Designing a nanobody against a NIPSNAP family protein

The target is a NIPSNAP family containing protein from an Acidimicrobiia bacterium: MTAQLRIYDIEEGKLEEFARLVSDHVIPPRLQYGFEIVGTWTIPANNQYCWIVSYEGPLSWEEAVERYYNSPERRNIAFDPDKYITKADLRQLEPI

The starting nanobody, numbered sequentially along its chain, is: QVQLQESGGGLVQAGGSLRLSCAASGGLSDFAVIAWFRQAPGKAREFAAGINTITGRTDYEDSVKGRFTISRDNAKNTMYLQMNSLKPEDTAVYYCAADTSISKARGIKLRKYNYWGKGTQVTVSS

Predicted starting complex, target first:
């Protein structure tokens, strides 16, 4: 199982709107392309959105990521993430 | 220890095209930002092109805008720089750079990068 922690700082005043957009437009295509969503969180004190995505399918992580990002569902996403995300940090996670 | 490796450099006549490749030993999906820098003889290393891999936002140095295109092929774990309409002033060593985080405050152009390749030579003859 491969998993990645993603931590985003969000534009001031847009955290709840961003969380709704991710739930509505990002999570369903992630699930469609074989990813699992371990969890989603906000960190309101820091105006941050945090989530963990995992993959256990037959492809490599890199192949699954490519299929997702090249998909019509992701390319035609109904909002522009660059309008919301002011900082992002990615961390690969190792199981215990 | 992730290592970046460039390839695809060479000698080309003015007006020609080259496609540079950047591969990462641990995979490109670890990086939130990937960029290309170049260093002409006797000059400082300067930003050429970059991509926020999370949002898809790209940025280009003004002199290459419209001629260079950054793209990726995650199945091959490779980031590309397509360079068209090459000019003698594009002659430089081209470096791939990357980082696991990105911030709008420093952006793609003005940030420091923690991972660097060794560079590939591009020479454009007239």
């Amino acid at each position: 199982m491969t998993a990645q922690l993603r931590i985003y700082d969000i534009e001031e005043g847009k955290l709840e709107e961003f969380a709704r957009l991710v739930s509505d437009h990002v999570i369903p295509p992630r699930l469609q392309y074989g990813f699992e969503i371990v969890g989603t969180w906000t960190i309101p004190a820091n105006n941050q959105y945090c989530w963990i995505v995992s993959y256990e399918g037959p492809l490599s992580w890199e192949e699954a990521v490519e299929r997702y990002y090249n998909s019509p569902e992701r390319r035609n996403i109904a909002f522009d993430p660059d309008k919301y995300i002011t900082k992002a940090d990615l961390r690969q996670l190792e199981p215990i | 220890q992730v290592q970046l490796q460039e390839s695809g450099g060479g000698l080309v006549q003015a007006g020609g095209s080259l496609r540079l490749s950047c591969a990462a030993s641990g995979g490109l999906s670890d990086f939130a930002v990937i960029a290309w820098f170049r260093q002409a003889p006797g000059k400082a290393r300067e930003f050429a092109a970059g991509i926020n891999t999370i949002t898809g936002r790209t940025d280009y140095e003004d002199s290459v805008k419209g001629r260079f295109t950054i793209s990726r092929d995650n199945a091959k774990n490779t980031m590309y720089l397509q360079m068209n309409s090459l000019k003698p002033e594009d002659t430089a060593v081209y470096y791939c750079a990357a980082d696991t985080s990105i911030s709008k405050a420093r952006g793609i152009k003005l940030r420091k990068y923690n991972y660097w390749g060794k560079g590939t030579q591009v020479t454009v003859s007239s």

Every structure and outcome here is a computed prediction, with no affinity measurement behind it.

1. What do the swaps D30->Y and A32->M do to the starting nanobody, our first template? In CDR1, D30 rests against target Q92 and A32 against target L90. The predicted effect is strongly negative, and the mutant has no reliable binding pose. Both side chains grow, so crowding is a plausible cause.

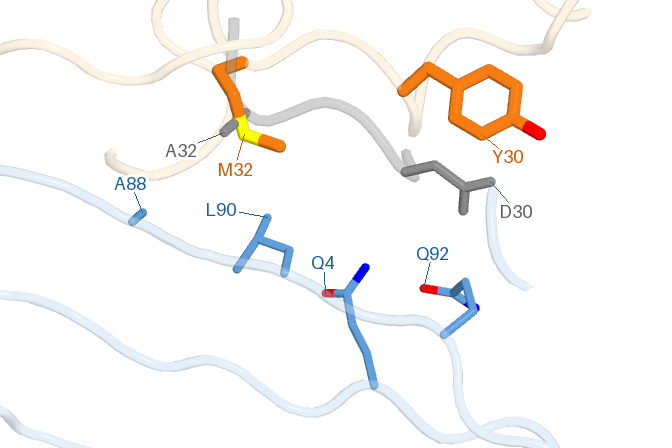
D30->Y and A32->M near target Q4, L90 and Q92, with old side chains gray, new ones orange and target residues blue. The close-ups each come from a single predicted structure, whose polar contacts are dashed; a bond that most other predictions lack is treated as absent in the text.

2. How about S29->N with T53->I? S29 in CDR1 hydrogen-bonds to target W61 and E62, and through a backbone bond to Q4, while T53 in CDR2 grazes target Y69. Here the predicted effect is sharply negative, with no dependable pose. Asparagine may be too long for serine's polar niche, though the isoleucine could also be responsible.

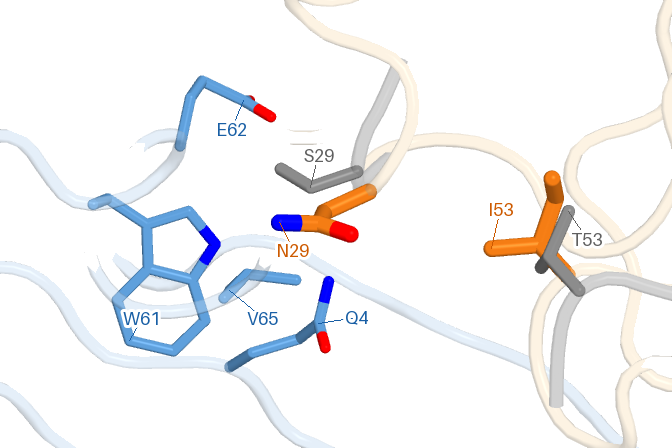
S29->N and T53->I overlaid on the template's pose, near target Q4, W61 and E62.

3. What if we try S29->T and A32->V, where the serine bonds to target Q4, W61 and E62 and the alanine meets target L90? A large negative effect is predicted, and the complex cannot be modelled with confidence. Threonine keeps the hydroxyl, but both swaps add a branch near the backbone, where room may be scarce.

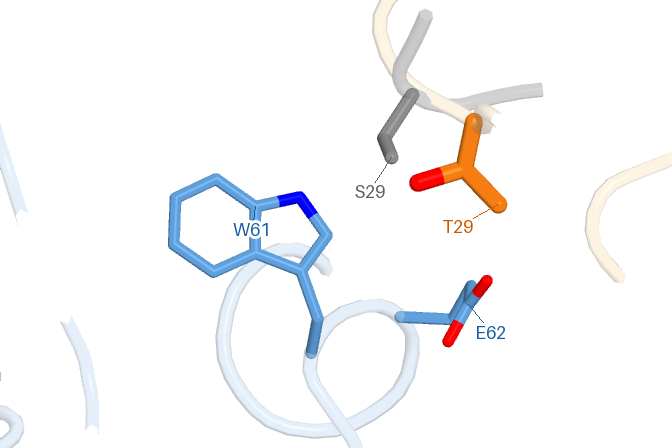
S29->T beside target W61 and E62.

4. Does S29->G with N52->L help or hurt? S29 holds its hydrogen bonds to the target, and N52 in CDR2 only brushes target D82. The predicted effect is heavily negative, leaving the pose uncertain. Glycine gives up the hydroxyl and loosens the loop, while leucine brings a nonpolar group near an acid; either could be costly.

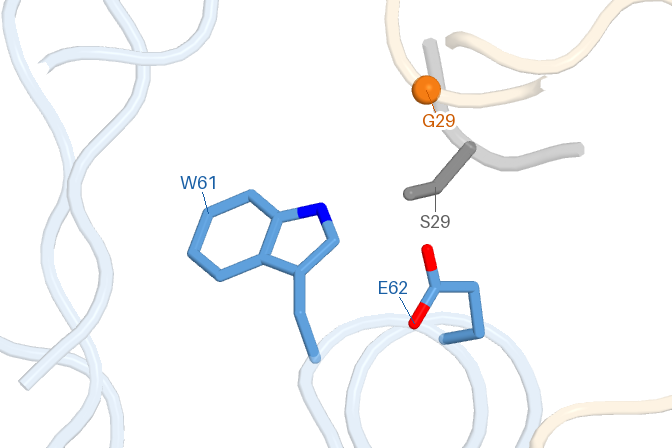
S29->G beside target W61 and E62.

5. What follows from A32->W and I102->V? A32 touches target L90, and I102 in CDR3 pairs its backbone with that of target A88. No convincing pose emerges, and the predicted effect is strongly negative. Valine can make the same backbone bond as isoleucine, so the bulky tryptophan is the likelier cause.

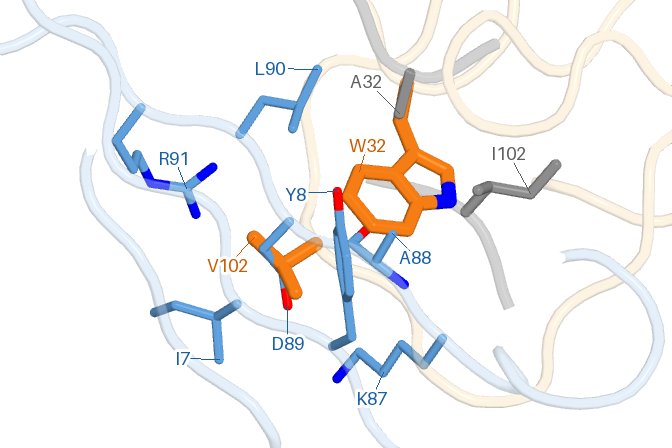
A32->W and I102->V overlaid on the template's pose, near target A88, D89 and L90.

6. Where do I54->V and T100->R take us? I54 in CDR2 lies against target Y8 and L90, with a backbone hydrogen bond to R74. T100 in CDR3 pairs its backbone with target L90 and bonds to R91. The predicted effect is strongly positive, and this mutant becomes the template. V54 keeps the old contacts and adds target A88, while R100 retains only the backbone pairing. Binder T55 now reaches target I85, and framework residue N74 touches target V65 and hydrogen-bonds to E66. The smaller valine may let the nanobody settle closer, though the arginine could share the credit.

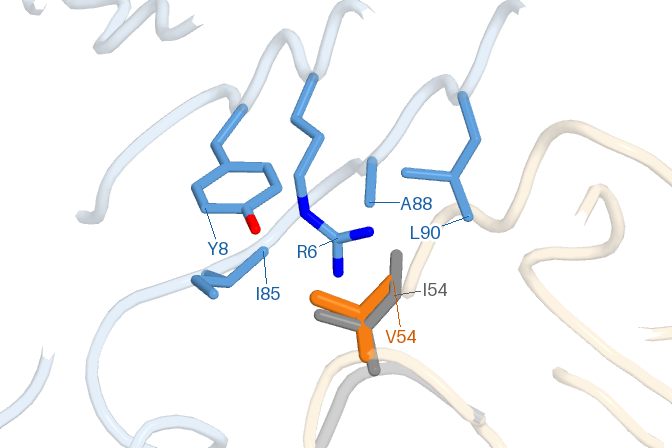
I54->V among target Y8, I85, A88 and L90.

7. What happens with S101->Q and K104->G in CDR3? S101 hydrogen-bonds to target D89. K104 forms a salt bridge with target E11, lies along D82 and T86, and bonds to the backbone of each. The predicted effect is severely negative, with no trustworthy pose. Glycine removes both the charge and the long side chain, probably releasing an anchor, though glutamine may contribute.

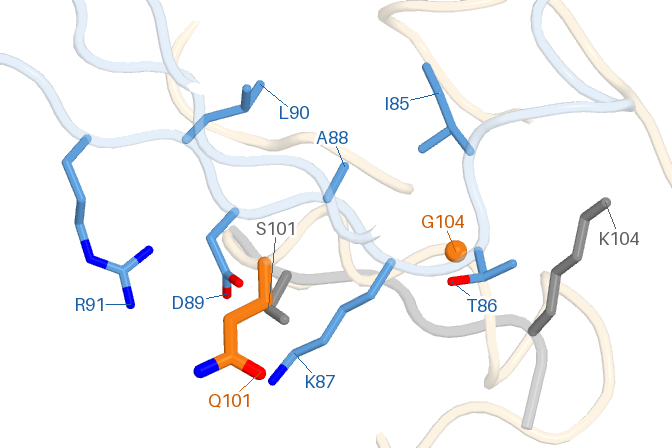
K104->G and S101->Q overlaid on the template's pose, near target T86, K87 and D89.

8. And F31->V with I102->Y? F31 in CDR1 has only a glancing contact with target L90, and I102 pairs with the backbone of target A88. This pair has a large negative predicted effect. Both contacts survive, but binder S103 slips off target K87, and K104 no longer lies against target D82. Tyrosine may displace this stretch of CDR3, or the phenylalanine may have been supporting CDR1 from within.

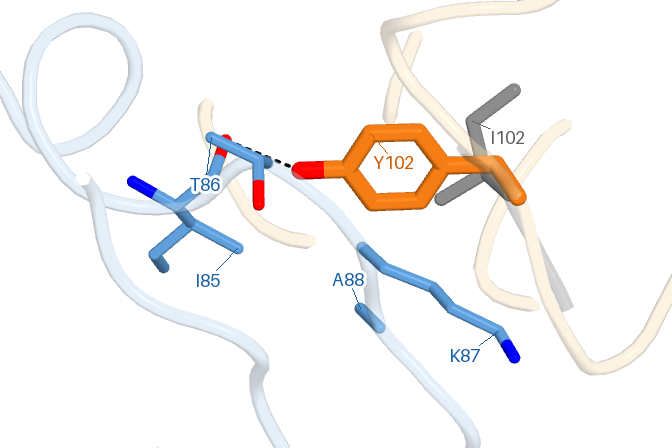
I102->Y beside target T86, K87 and A88.

9. What should we expect from D30->N and I102->V, given that D30 rests on target Q92 and I102 bonds to the backbone of target A88? The predicted effect is positive, and both swaps enter the template. N30 gains hydrogen bonds to target Q4 and Q92, plausibly because an amide can donate them as well as accept them. V102 keeps the backbone pairing and now fits against target A88. Its acceptance here points further toward tryptophan as the trouble in mutant 5.

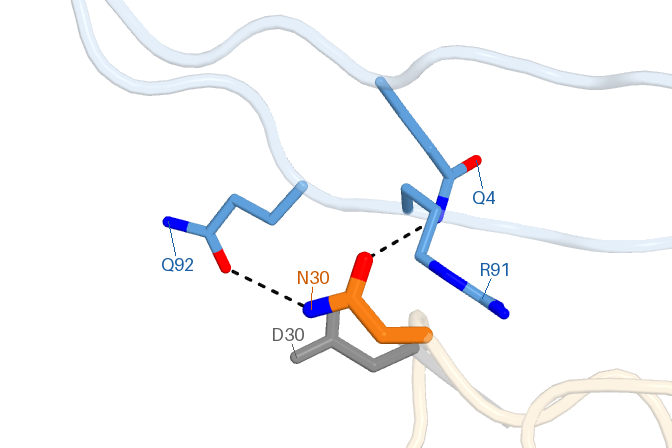
D30->N beside target Q4, R91 and Q92.

10. How do S101->V and S103->D fare? S101 hydrogen-bonds to target D89 and the backbone of A88, and S103 leans on target K87. The predicted effect is neutral, so the template stays. V101 trades its hydrogen bonds for close contact with target K87 and D89, and D103 touches K87 without forming a salt bridge. Binder K104 shifts its salt bridge from target E11 to D82. Gains and losses may simply cancel.

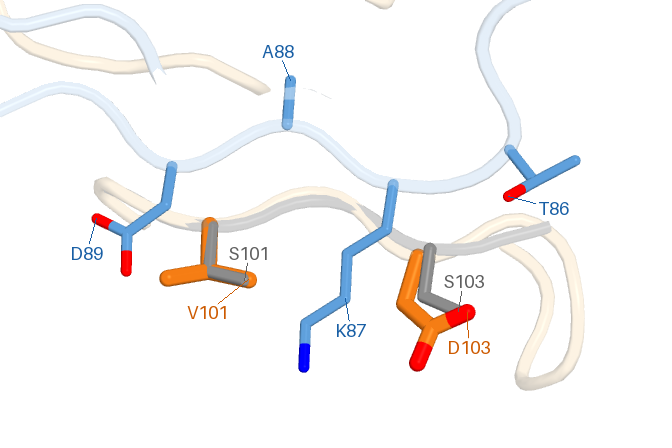
S101->V and S103->D near target K87, A88 and D89.

11. What comes of N30->T and F31->I? N30 hydrogen-bonds to target Q4 and Q92, while F31 skims target L90. The prediction is a strongly negative effect. T30 still touches Q92 but loses the hydrogen bonds, I31 remains marginal, and binder S101 loses its bond to the backbone of target A88. Threonine probably lacks the amide's reach, and removing the ring at 31 may again matter.

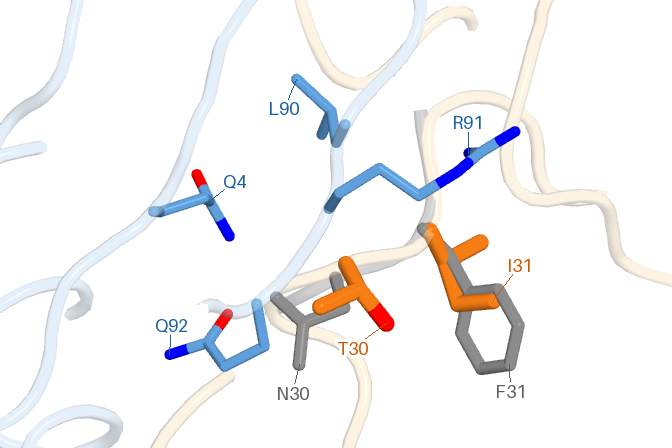
N30->T and F31->I near target Q4, L90 and Q92.

12. What about S29->P with V102->R? S29 now bonds to target Q4 and W61 and touches V65, and V102 sits against target A88, backbone to backbone. The effect is predicted to be strongly negative, and no pose is credible. Proline has neither a hydroxyl nor a backbone NH, and arginine may be too large for the valine's place.

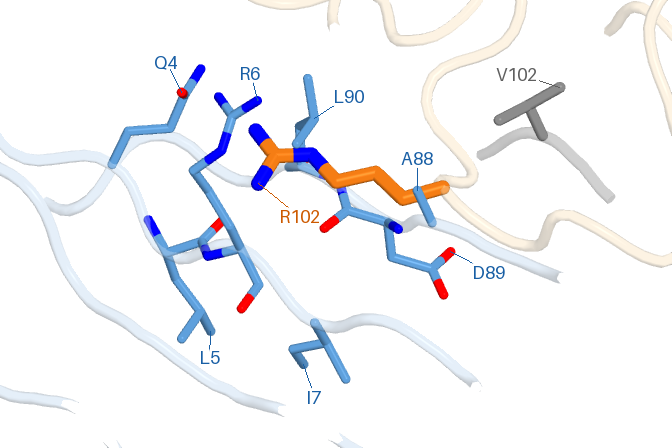
V102->R overlaid on the template's pose, near target R6, A88 and L90.

13. What do we get from S101->A and K104->E? S101 bonds to target A88 and D89, and K104 engages target E11, D82 and T86. We get a large negative predicted effect and an unresolved pose. Since valine was tolerated at 101, the likelier cause is the glutamate, which would face the target's acidic E11 and D82.

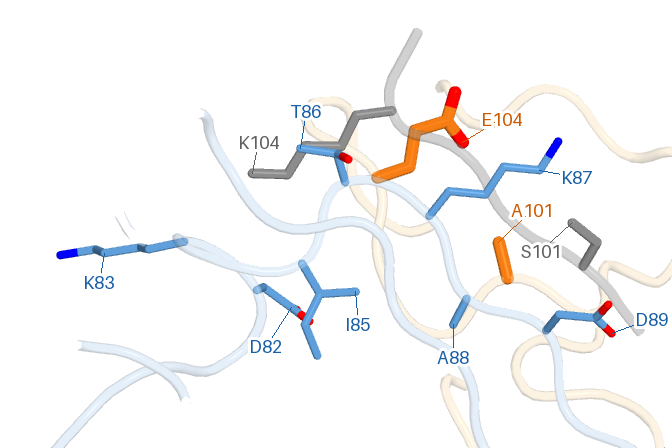
K104->E and S101->A near target D82, T86 and D89.

14. How does K104->E behave alongside V54->T? K104 bridges to target E11, and V54 nestles among target Y8, A88 and L90. Again the predicted effect is strongly negative, without a reliable pose. Charge repulsion could explain both glutamate mutants, though threonine also puts a hydroxyl into a largely nonpolar patch.

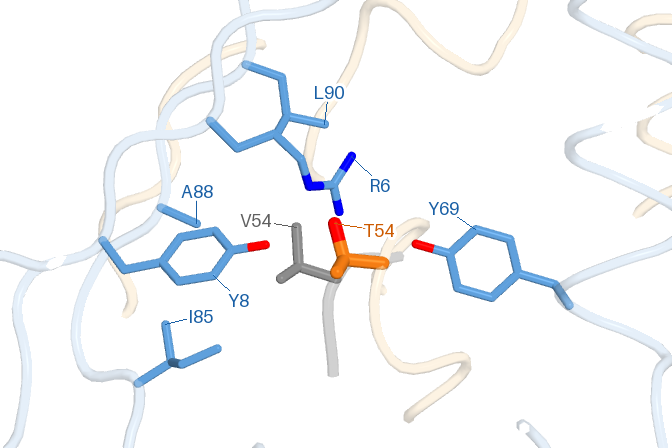
V54->T overlaid on the template's pose, among target Y8, A88 and L90.

15. Is F31->V with K104->R a gain or a loss? F31 grazes target L90, while K104 contacts target E11, D82 and T86. The predicted effect is negative, though less so than with glycine or glutamate at 104. R104 keeps the salt bridge and backbone bonds but no longer lies against D82, and V31 still only grazes L90. Arginine may fit less neatly than lysine, or the cost may come from position 31, where every replacement has accompanied a decline.

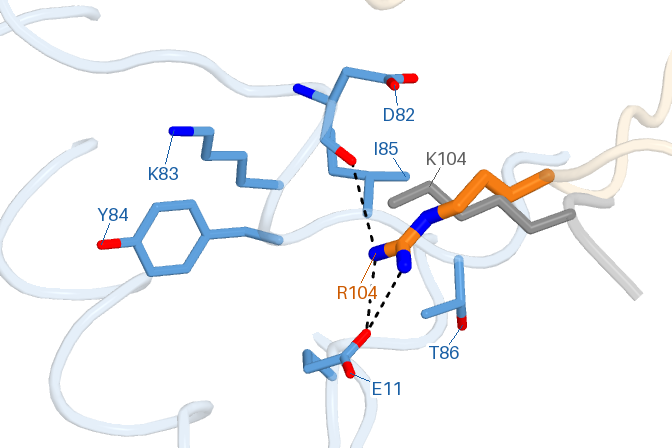
K104->R near target E11, D82 and T86.

16. What happens when S101->V is paired with R111->Q? S101 hydrogen-bonds to target A88 and D89, and R111 in CDR3 has no lasting contact with the target. A positive effect is predicted, and the template takes both swaps. As in mutant 10, V101 lies against target K87 and D89, and binder K104 moves its salt bridge from target E11 to D82. Q111 stays clear of the target, so these contacts do not explain the different outcome. Glutamine may help indirectly, or D103 may have offset a benefit from valine.

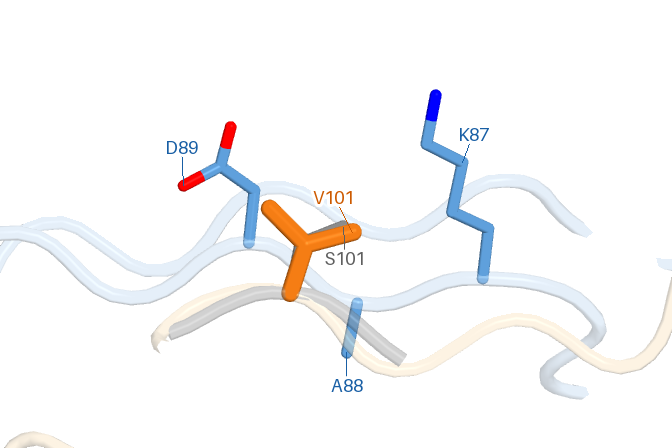
S101->V beside target K87, A88 and D89.

17. What do G27->P and R57->G change? G27 in CDR1 just brushes target E62, while R57 in CDR2 lies against target D82 in a salt bridge. Their predicted effect is negative. P27 makes fuller contact with E62, but G57 loses touch with the target, and binder T55 loses its hydrogen bond to target D82 and its contact with I85. The weaker hold around D82 probably outweighs anything proline adds.

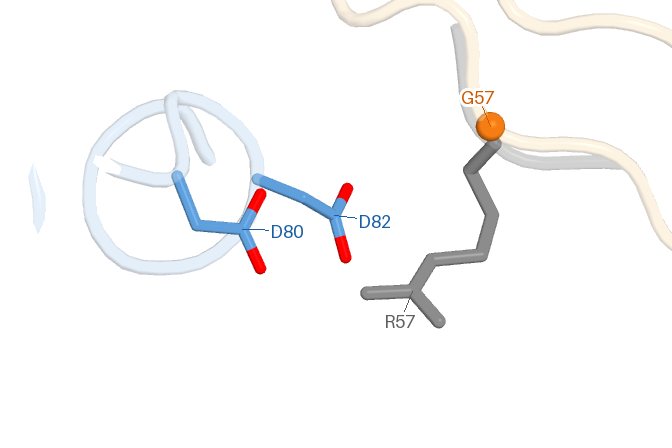
R57->G near target D80 and D82.

18. How do A32->L and V54->I play out? A32 touches target L90, and V54 meets target Y8, A88 and L90, with a backbone bond to R74. The predicted effect is strongly negative. L32 spreads across target A88, D89 and L90, but I54 keeps only its backbone bond. Binder N30 loses its hydrogen bond to target Q92, and T55 loses its contact with target P81 and its bond to D82, although K104 regains target E11. The larger side chains may compete for the same patch and push the loops outward.

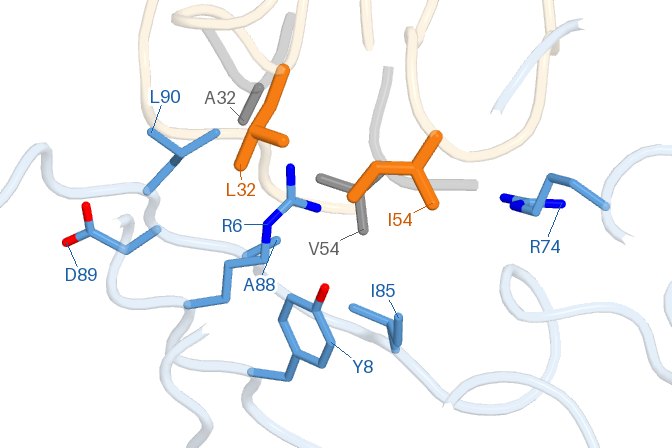
V54->I and A32->L near target Y8, A88 and L90.

The best design overall is mutant 16, which carries D30->N, I54->V, T100->R, S101->V, I102->V and R111->Q. Its interface is modelled confidently, and it is predicted to bind far better than the start: QVQLQESGGGLVQAGGSLRLSCAASGGLSNFAVIAWFRQAPGKAREFAAGINTVTGRTDYEDSVKGRFTISRDNAKNTMYLQMNSLKPEDTAVYYCAADRVVSKARGIKLQKYNYWGKGTQVTVSS

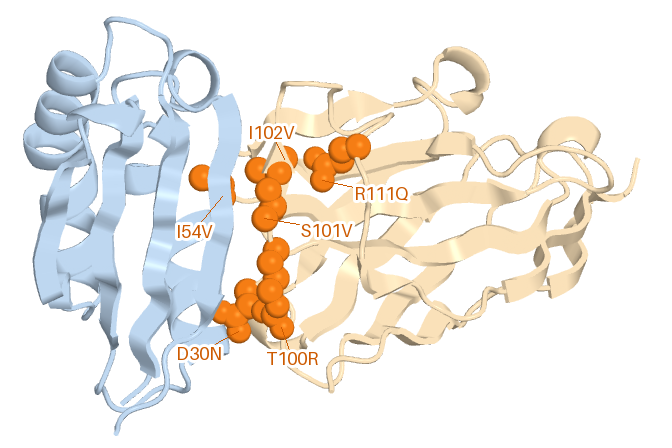
The whole final complex, with the target pale blue, the binder pale orange and side chains that differ from the start as orange spheres.

So what does this target want? Because the swaps came in pairs, individual preferences remain inferences. The predictions favor a CDR3 whose positions 100, 102 and 104 pair their backbones with target L90, A88 and T86. Valine suits 102 and is accepted at 101. Position 104 favors lysine, within reach of target D82 or E11.

In CDR2, the predictions favor valine at 54 against target Y8, A88 and L90, with T55 and R57 holding target D82. In CDR1, they favor serine at 29 for target Q4 and W61, asparagine at 30 for target Q4 and Q92, a retained F31, and a small alanine at 32 beside target L90. Framework residue N74 adds contact with target V65 and E66.

They argue against replacing S29, enlarging A32, putting bulky residues at 102, and removing or reversing the positive charges near target D82. Across this surface, compact side chains and well-placed polar groups are predicted to do better than added bulk.